# Shaping an antibody interface on the quinol monooxygenase YgiN

The starting design is an antibody Fv that sits across the helices and neighbouring strands of its target, the quinol monooxygenase YgiN from Actinomycetes.

Target: MQVMIRCKVKPDEVARNLELLETVYEELESVQPDGLRYATFQLEDKVTFVAFVEMEDGPGVLRPLEAFQRYRATLDERCDEPSVMTMLHEVGSYRFH

Starting design: VH: QVQLQQSGPRLVRPSQTLSLTCAISGDSITNPDFPWNWIRQSPSRGLEWLGYTLYLGSFYNDYAVSVKSRITVNPDTSRNQFTLQLNSVTPEDTALYYCARNRQFGPLKYWGQGTLVTVSS VL: QSALTQPASVSGSPGQSITISCTGTSSDVMKLDGVSWYQQHPDKAPKVLLYYVSIRRSGVSSRFSGSKSGNTASLTISGLQAEDQADYHCSSPSKTEPFVFGGGTKLTVL

Here is the predicted structure of the unmutated complex.
Amino acid sequence: MQVMIRCKVKPDEVARNLELLETVYEELESVQPDGLRYATFQLEDKVTFVAFVEMEDGPGVLRPLEAFQRYRATLDERCDEPSVMTMLHEVGSYRFH
Amino acid sequence: QVQLQQSGPRLVRPSQTLSLTCAISGDSITNPDFPWNWIRQSPSRGLEWLGYTLYLGSFYNDYAVSVKSRITVNPDTSRNQFTLQLNSVTPEDTALYYCARNRQFGPLKYWGQGTLVTVSS
Amino acid sequence: QSALTQPASVSGSPGQSITISCTGTSSDVMKLDGVSWYQQHPDKAPKVLLYYVSIRRSGVSSRFSGSKSGNTASLTISGLQAEDQADYHCSSPSKTEPFVFGGGTKLTVL
Repeated sequence: MQVMIRCKVKPDEVARNLELLETVYEELESVQPDGLRYATFQLEDKVTFVAFVEMEDGPGVLRPLEAFQRYRATLDERCDEPSVMTMLHEVGSYRFH
Repeated sequence: QVQLQQSGPRLVRPSQTLSLTCAISGDSITNPDFPWNWIRQSPSRGLEWLGYTLYLGSFYNDYAVSVKSRITVNPDTSRNQFTLQLNSVTPEDTALYYCARNRQFGPLKYWGQGTLVTVSS
Repeated sequence: QSALTQPASVSGSPGQSITISCTGTSSDVMKLDGVSWYQQHPDKAPKVLLYYVSIRRSGVSSRFSGSKSGNTASLTISGLQAEDQADYHCSSPSKTEPFVFGGGTKLTVL
């Protein structure tokens, strides 16, 4: 399944959010979990972050990822608007597989 | 405001199935931000997480290792509720049972009122 | 035994500060970065006070604070009040389960 996560981070918290995300991607590169694809984007306003996540066998793949849990568990406290998860239905893709 | 209302029998015989229901108001069981959990509490074991159901396009369930062979959590979207089914109970399953919601990877912020279930003959 | 160890009881007098510990006894119980603390009064559901070591839930008094060092997380209650008399539970995710709870600590206010 595929989801989009969108949040708007408080300006004062953007640097911390990027630091936490850096540790998430270091963890992903080290663990290389099967059945997970994950990308995070910062929008031009510098405060909005959008992530796209594909999980073949559901969210259990995320549980052992300690840096991811730290990032996600505290995210809403860094945000002006709480994160929102939206289910996606893929209509096509090119080079994102 | 999210509220969780529990119902179900308070006395169950050994070897039978414990079944409890948690009705949700103020949000949808299909909201993908929130797992819906069952937890129990006993004097001998304290608080124990039992399992959850989470909607991500379909329902994904996860269960504690200690009960995995006997537990099912059943979501019901039409009634906006979820049930705990624990098979083959023994007196060691006597506990105060709670349903609760967390945000994914966050703490359990919303709890039902609790249901004391006694397993005895 | 739980992978998280708490003292069975602690006590203090009004106005004092007390600390409740939560020690990880297994490498699978995170490095306690995700520890949460729940307060539970008699006949009530647990109520989260703190999560991710030190972040207070909205509406929770600043008298409640959290920290960790090594494999031990701590809940500190300053200016102890009679209504703080309750059970306190720590929890942490593990590699296999989202919530592992300590055995709980009964706080008595003398």

Binder residues are labelled heavy or light and numbered sequentially along each chain; unlabelled residues belong to the target. All structures and outcomes here come from computation, not experiment.

Heavy Pro32, Leu56 and Tyr60 cover a hydrophobic patch formed by Met1, Pro59, Met85 and Met87. Heavy Phe105 rests against the helices, heavy Arg103 pairs with Asp76, and the light chain lines the stretch from Glu66 to Glu77.

## Step 1: heavy Y60M, R103S; light Y52G, E97D

Problem: What do these CDR substitutions do to the starting design?

Solution: Predicted affinity falls. Heavy Ser103 loses arginine's salt bridge to Asp76 and hydrogen bonds to Ser83, while light Gly52 gives up Arg70. Either loss could matter.

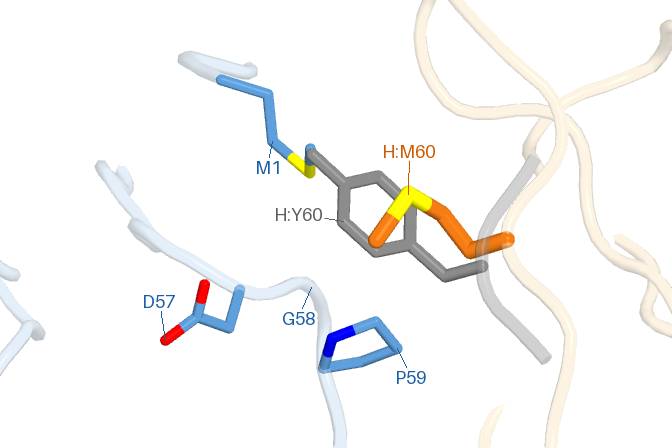
Heavy Y60M (old side chain gray, new orange) beside target Met1, Asp57, Gly58 and Pro59 (blue). The close-ups each come from a single predicted structure, whose polar contacts are dashed; a bond that most other predictions lack is treated as absent in the text.

## Step 2: heavy P32Q, Y52F; light K95G, P98K

Problem: How does a set replacing two prolines fare?

Solution: It is predicted to be strongly deleterious, and no reliable pose emerges. Heavy Pro32 ordinarily lies against Met85 and Met87, and heavy Tyr52 hydrogen-bonds to Arg63, but no single cause is isolated.

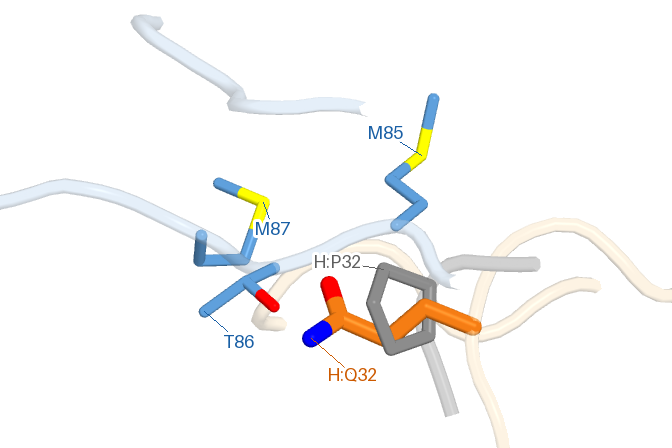
Heavy P32Q near target Met85, Thr86 and Met87.

## Step 3: heavy Y60M

Problem: What does methionine alone do at this CDR-H2 position?

Solution: It is predicted to be neutral. Contact with Met1 and Asp57 survives, while packing against Gly58 and Pro59 goes, as does heavy Tyr52's hydrogen bond.

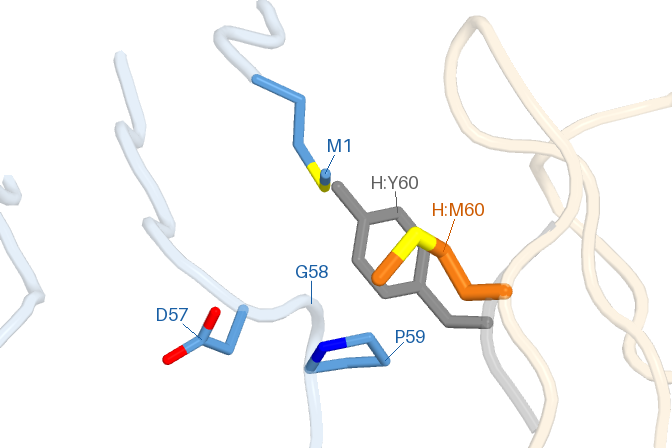
Heavy Y60M with target Met1, Asp57, Gly58 and Pro59.

## Step 4: heavy Y60F

Problem: Does this tyrosine's hydroxyl matter?

Solution: Removing it is predicted to be harmless. Phenylalanine covers the same target residues, suggesting that the hydroxyl adds little. The starting design remains the running best.

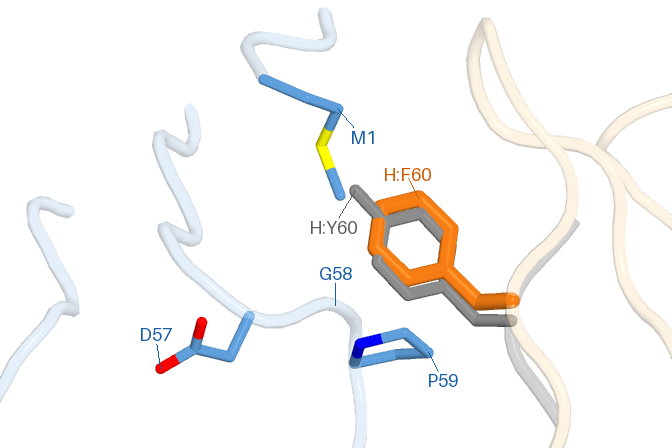
Heavy Y60F with target Met1, Asp57, Gly58 and Pro59.

## Step 5: light R57I

Problem: What if a CDR-L2 arginine becomes hydrophobic?

Solution: Predicted affinity rises, and this variant becomes the running best. Neither side chain touches the target consistently here, so contacts do not explain the gain.

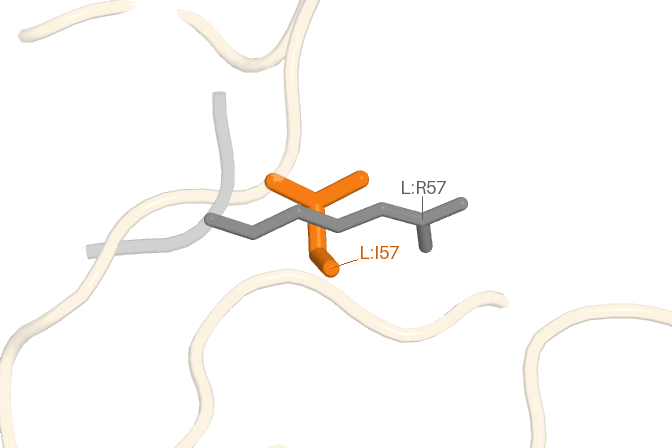
Light R57I, with no target residue close enough to draw.

## Step 6: heavy G57L, Y60F, F105I

Problem: What follows from changing CDR-H2 and CDR-H3 together?

Solution: The set is predicted to weaken binding greatly, leaving the pose uncertain. With heavy Y60F neutral alone, suspicion falls on added bulk near Met87 or the loss of heavy Phe105's ring against Phe68, Gln69 and Arg72.

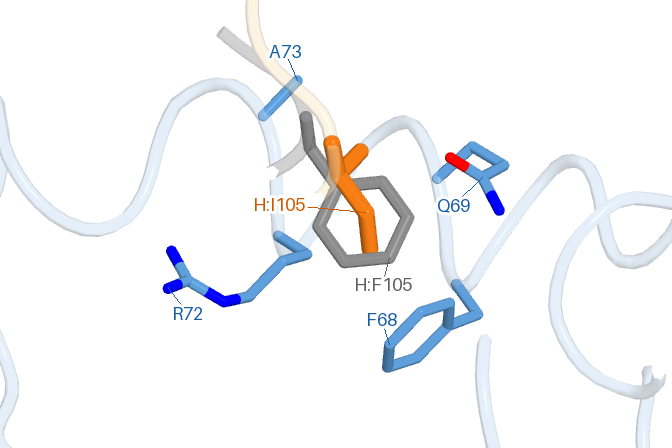
Heavy F105I near target Phe68, Gln69, Arg72 and Ala73.

## Step 7: heavy R103Q

Problem: Can glutamine stand in for this CDR-H3 arginine?

Solution: Predicted affinity falls sharply. Glutamine hydrogen-bonds to Asp76, but the salt bridge and the bonds to Ser83 disappear. Polarity without charge seems insufficient.

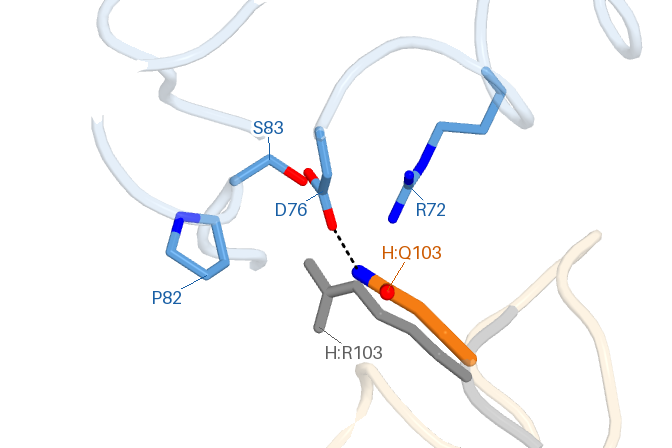
Heavy R103Q among target Arg72, Asp76, Pro82 and Ser83.

## Step 8: heavy L56F, Q104I; light M30S, Y51H

Problem: How does this mix of loop and framework substitutions fare?

Solution: It is predicted to be harmful. Heavy Phe56 newly reaches Val3, Met55 and Met85, but light Ser30 abandons Glu66 and Gln69, and light His51 lacks tyrosine's hydrogen bond to Glu77. The losses may outweigh the added packing.

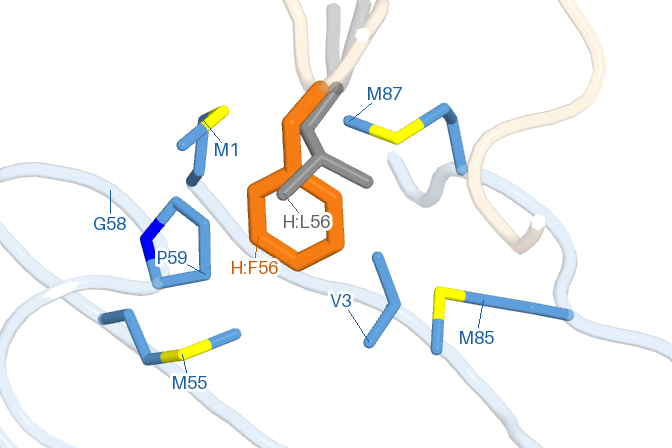
Heavy L56F near target Met1, Val3, Met55, Pro59, Met85 and Met87.

## Step 9: heavy Y52E, R103K, F105V; light D33L

Problem: What happens when charges and sizes shift together?

Solution: The combination is predicted to strengthen binding and becomes the running best. Heavy Glu52 turns a hydrogen bond with Arg63 into a salt bridge, while heavy Lys103 preserves the links to Asp76 and Ser83. Heavy Val105 trades Phe68 for Ala73, and light Leu33 replaces a salt bridge to Arg70 with packing. The new charge pair may help, though its contribution is not isolated.

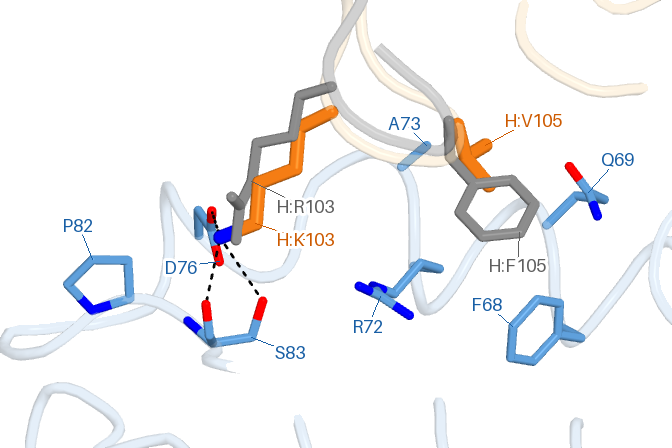
Heavy R103K and F105V with target Phe68, Gln69, Arg72, Ala73, Asp76 and Ser83.

## Step 10: heavy K103E

Problem: What does reversing this charge do?

Solution: It is predicted to be severely deleterious. No dependable pose remains, plausibly because glutamate repels Asp76, lysine's salt-bridge partner.

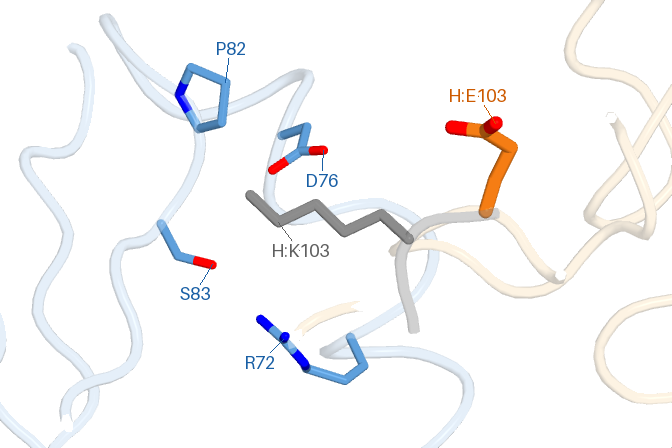
Heavy K103E among target Arg72, Asp76, Pro82 and Ser83.

## Step 11: heavy Y60F, K103E; light S94R

Problem: What if that reversal comes with a CDR-L3 arginine and a CDR-H2 phenylalanine?

Solution: Predicted affinity again falls steeply, with no trustworthy pose. Light Ser94 only grazes Arg63 in the running best, and heavy K103E alone could account for the drop.

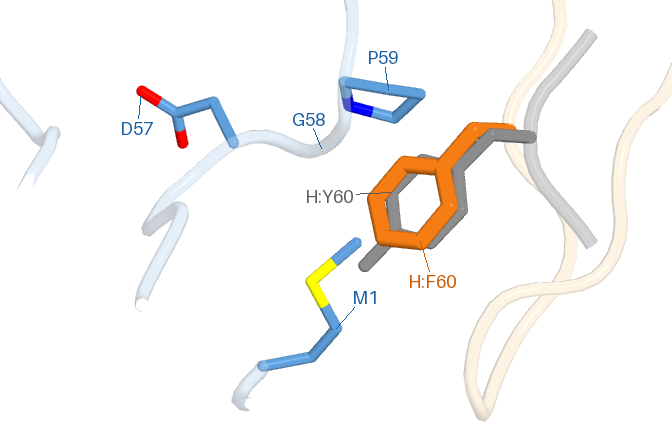
Heavy Y60F beside target Met1, Asp57, Gly58 and Pro59.

## Step 12: heavy E52Y, V105F; light Y51I

Problem: How do two restored aromatics fare alongside a framework isoleucine?

Solution: Together they are predicted to weaken binding. Heavy Phe105 regains Leu62 and Phe68, but heavy Tyr52 forfeits the Arg63 salt bridge, and light Ile51 leaves Glu77 for Thr74. The lost polar contacts may be responsible.

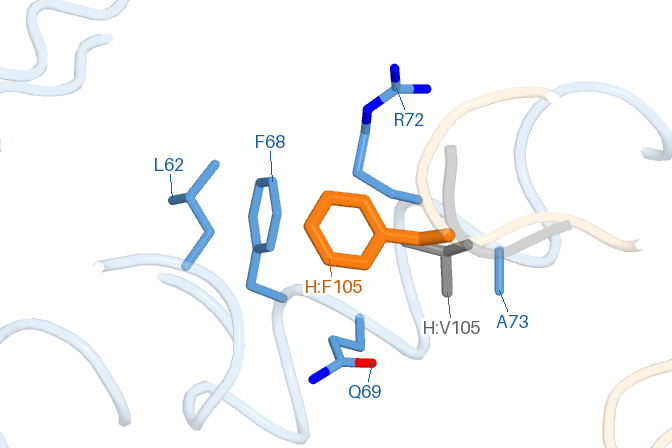
Heavy V105F with target Leu62, Phe68, Gln69, Arg72 and Ala73.

## Step 13: heavy V105T

Problem: Does a polar side chain of similar size suit this position?

Solution: The substitution is predicted to be harmful. Threonine gains a hydrogen bond to the Ala73 backbone but loses Gln69. The bond may not repay the cost of taking a hydroxyl out of water.

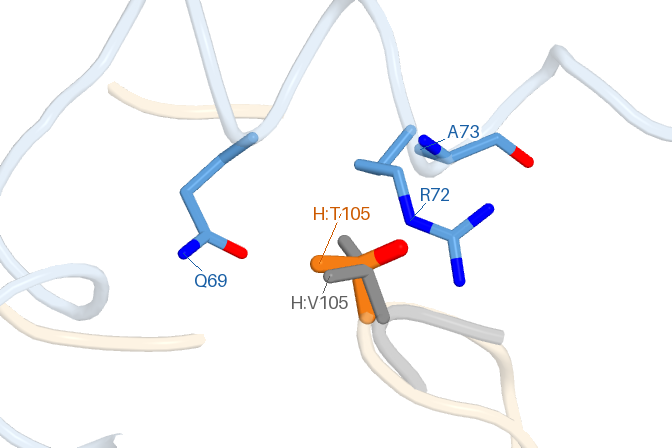
Heavy V105T near target Gln69, Arg72 and Ala73.

## Step 14: heavy L56F; light Y51R, S94M, K95H

Problem: What comes of altering CDR-H2, CDR-L3 and the light framework?

Solution: Predicted affinity falls a long way. The set removes light Tyr51, a partner of Glu77, and enlarges heavy Leu56 on the hydrophobic patch. Without a credible pose, the cause stays open.

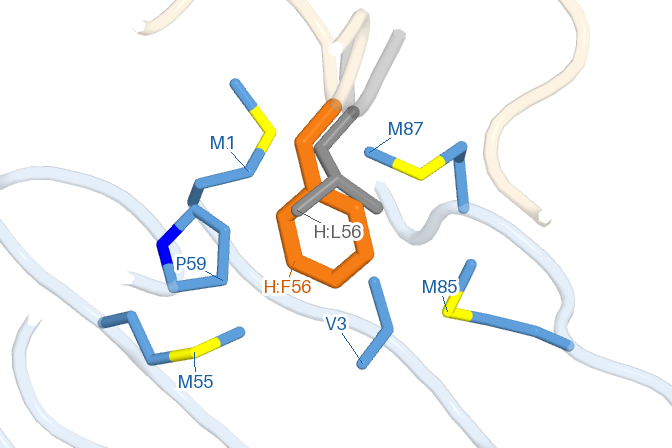
Heavy L56F beside target Met1, Val3, Met55, Pro59, Met85 and Met87.

## Step 15: heavy Y60F, K103R; light L32I, P98A

Problem: What is the effect of these mostly conservative substitutions?

Solution: They are predicted to be deleterious. Heavy Arg103 keeps lysine's partners but approaches the positively charged Arg72. Light Ile32 gains Glu66, whereas light Ala98 scarcely reaches Arg63 and heavy Asp33 loses packing against Val84 and Met85. Repulsion and looser packing are both possible causes.

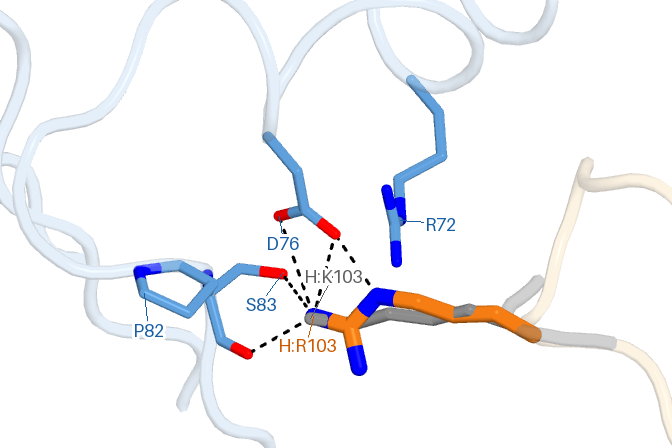
Heavy K103R among target Arg72, Asp76, Pro82 and Ser83.

## Step 16: heavy V105F; light L33D, Y51I

Problem: What if light Y51I accompanies a different pair of reversions?

Solution: The set is predicted to be beneficial and becomes the running best. Heavy Phe105 adds Leu62 and Phe68, light Ile51 meets Thr74, and heavy Lys109 gains a salt bridge to Glu77. These gains apparently outweigh light Asp33 merely brushing Arg70 and heavy Glu52 losing its Arg63 bridge. The variant differs from step 12's at both heavy 52 and light 33, so neither position alone gets the credit.

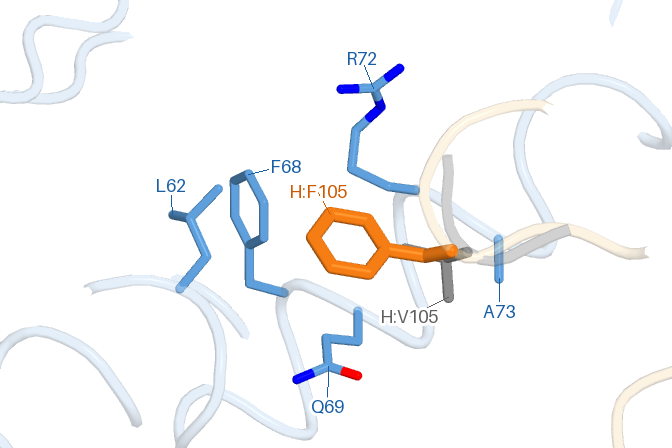
Heavy V105F beside target Leu62, Phe68, Gln69, Arg72 and Ala73.

## Step 17: heavy Y60F, K103I; light K31H, T96I

Problem: How does a set replacing two lysines fare?

Solution: It is predicted to weaken binding drastically, and the pose is unresolved. Heavy Lys103 pairs with Asp76 and light Lys31 with Glu66 in the running best, so lost salt bridges are a likely explanation.

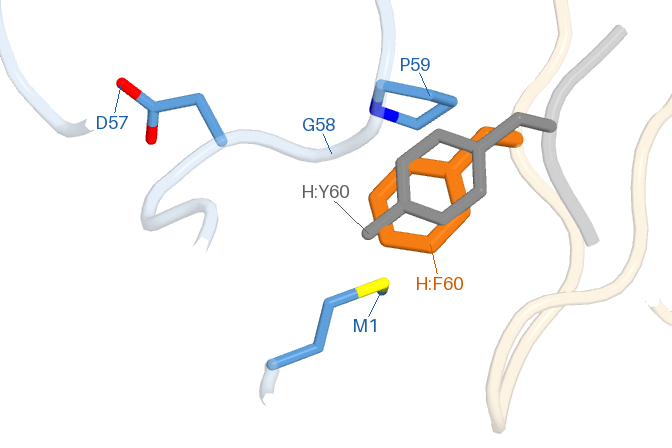
Heavy Y60F near target Met1, Asp57, Gly58 and Pro59.

## The resulting design

The step 16 variant is the overall best, with predicted affinity far above the start. It carries heavy Y52E and R103K with light Y51I and R57I.

Final design: VH: QVQLQQSGPRLVRPSQTLSLTCAISGDSITNPDFPWNWIRQSPSRGLEWLGETLYLGSFYNDYAVSVKSRITVNPDTSRNQFTLQLNSVTPEDTALYYCARNKQFGPLKYWGQGTLVTVSS VL: QSALTQPASVSGSPGQSITISCTGTSSDVMKLDGVSWYQQHPDKAPKVLLIYVSIRISGVSSRFSGSKSGNTASLTISGLQAEDQADYHCSSPSKTEPFVFGGGTKLTVL

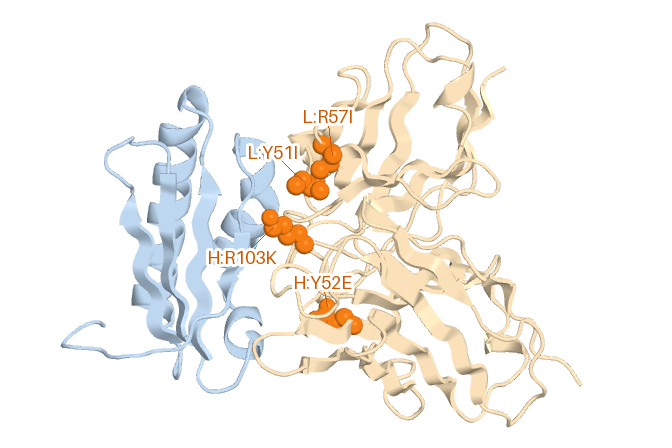
The final complex, with the target pale blue, the binder pale orange and side chains that differ from the start as orange spheres.

## What this target wants from a binder

The predictions most clearly favor a positive side chain at heavy 103 that reaches Asp76 and Ser83. Lysine fills that role in the best design, though it is never compared with arginine in isolation. At heavy 105 they favor a hydrophobic residue against the helices, with phenylalanine reaching Leu62 and Phe68 where valine does not.

Heavy Pro32, Leu56 and Tyr60 supply nonpolar cover for the methionine-rich patch, and heavy 60 also tolerates phenylalanine or methionine. Light Ile51, Tyr52, Ile55 and Ile57 line the helical surface from Arg70 to Glu77. Complementary charges complete the modelled interface: heavy Asp62 with Arg63, light Lys31 with Glu66, and heavy Lys109 with Glu77.

The predictions argue against threonine at heavy 105 and, above all, against an uncharged or acidic residue at heavy 103.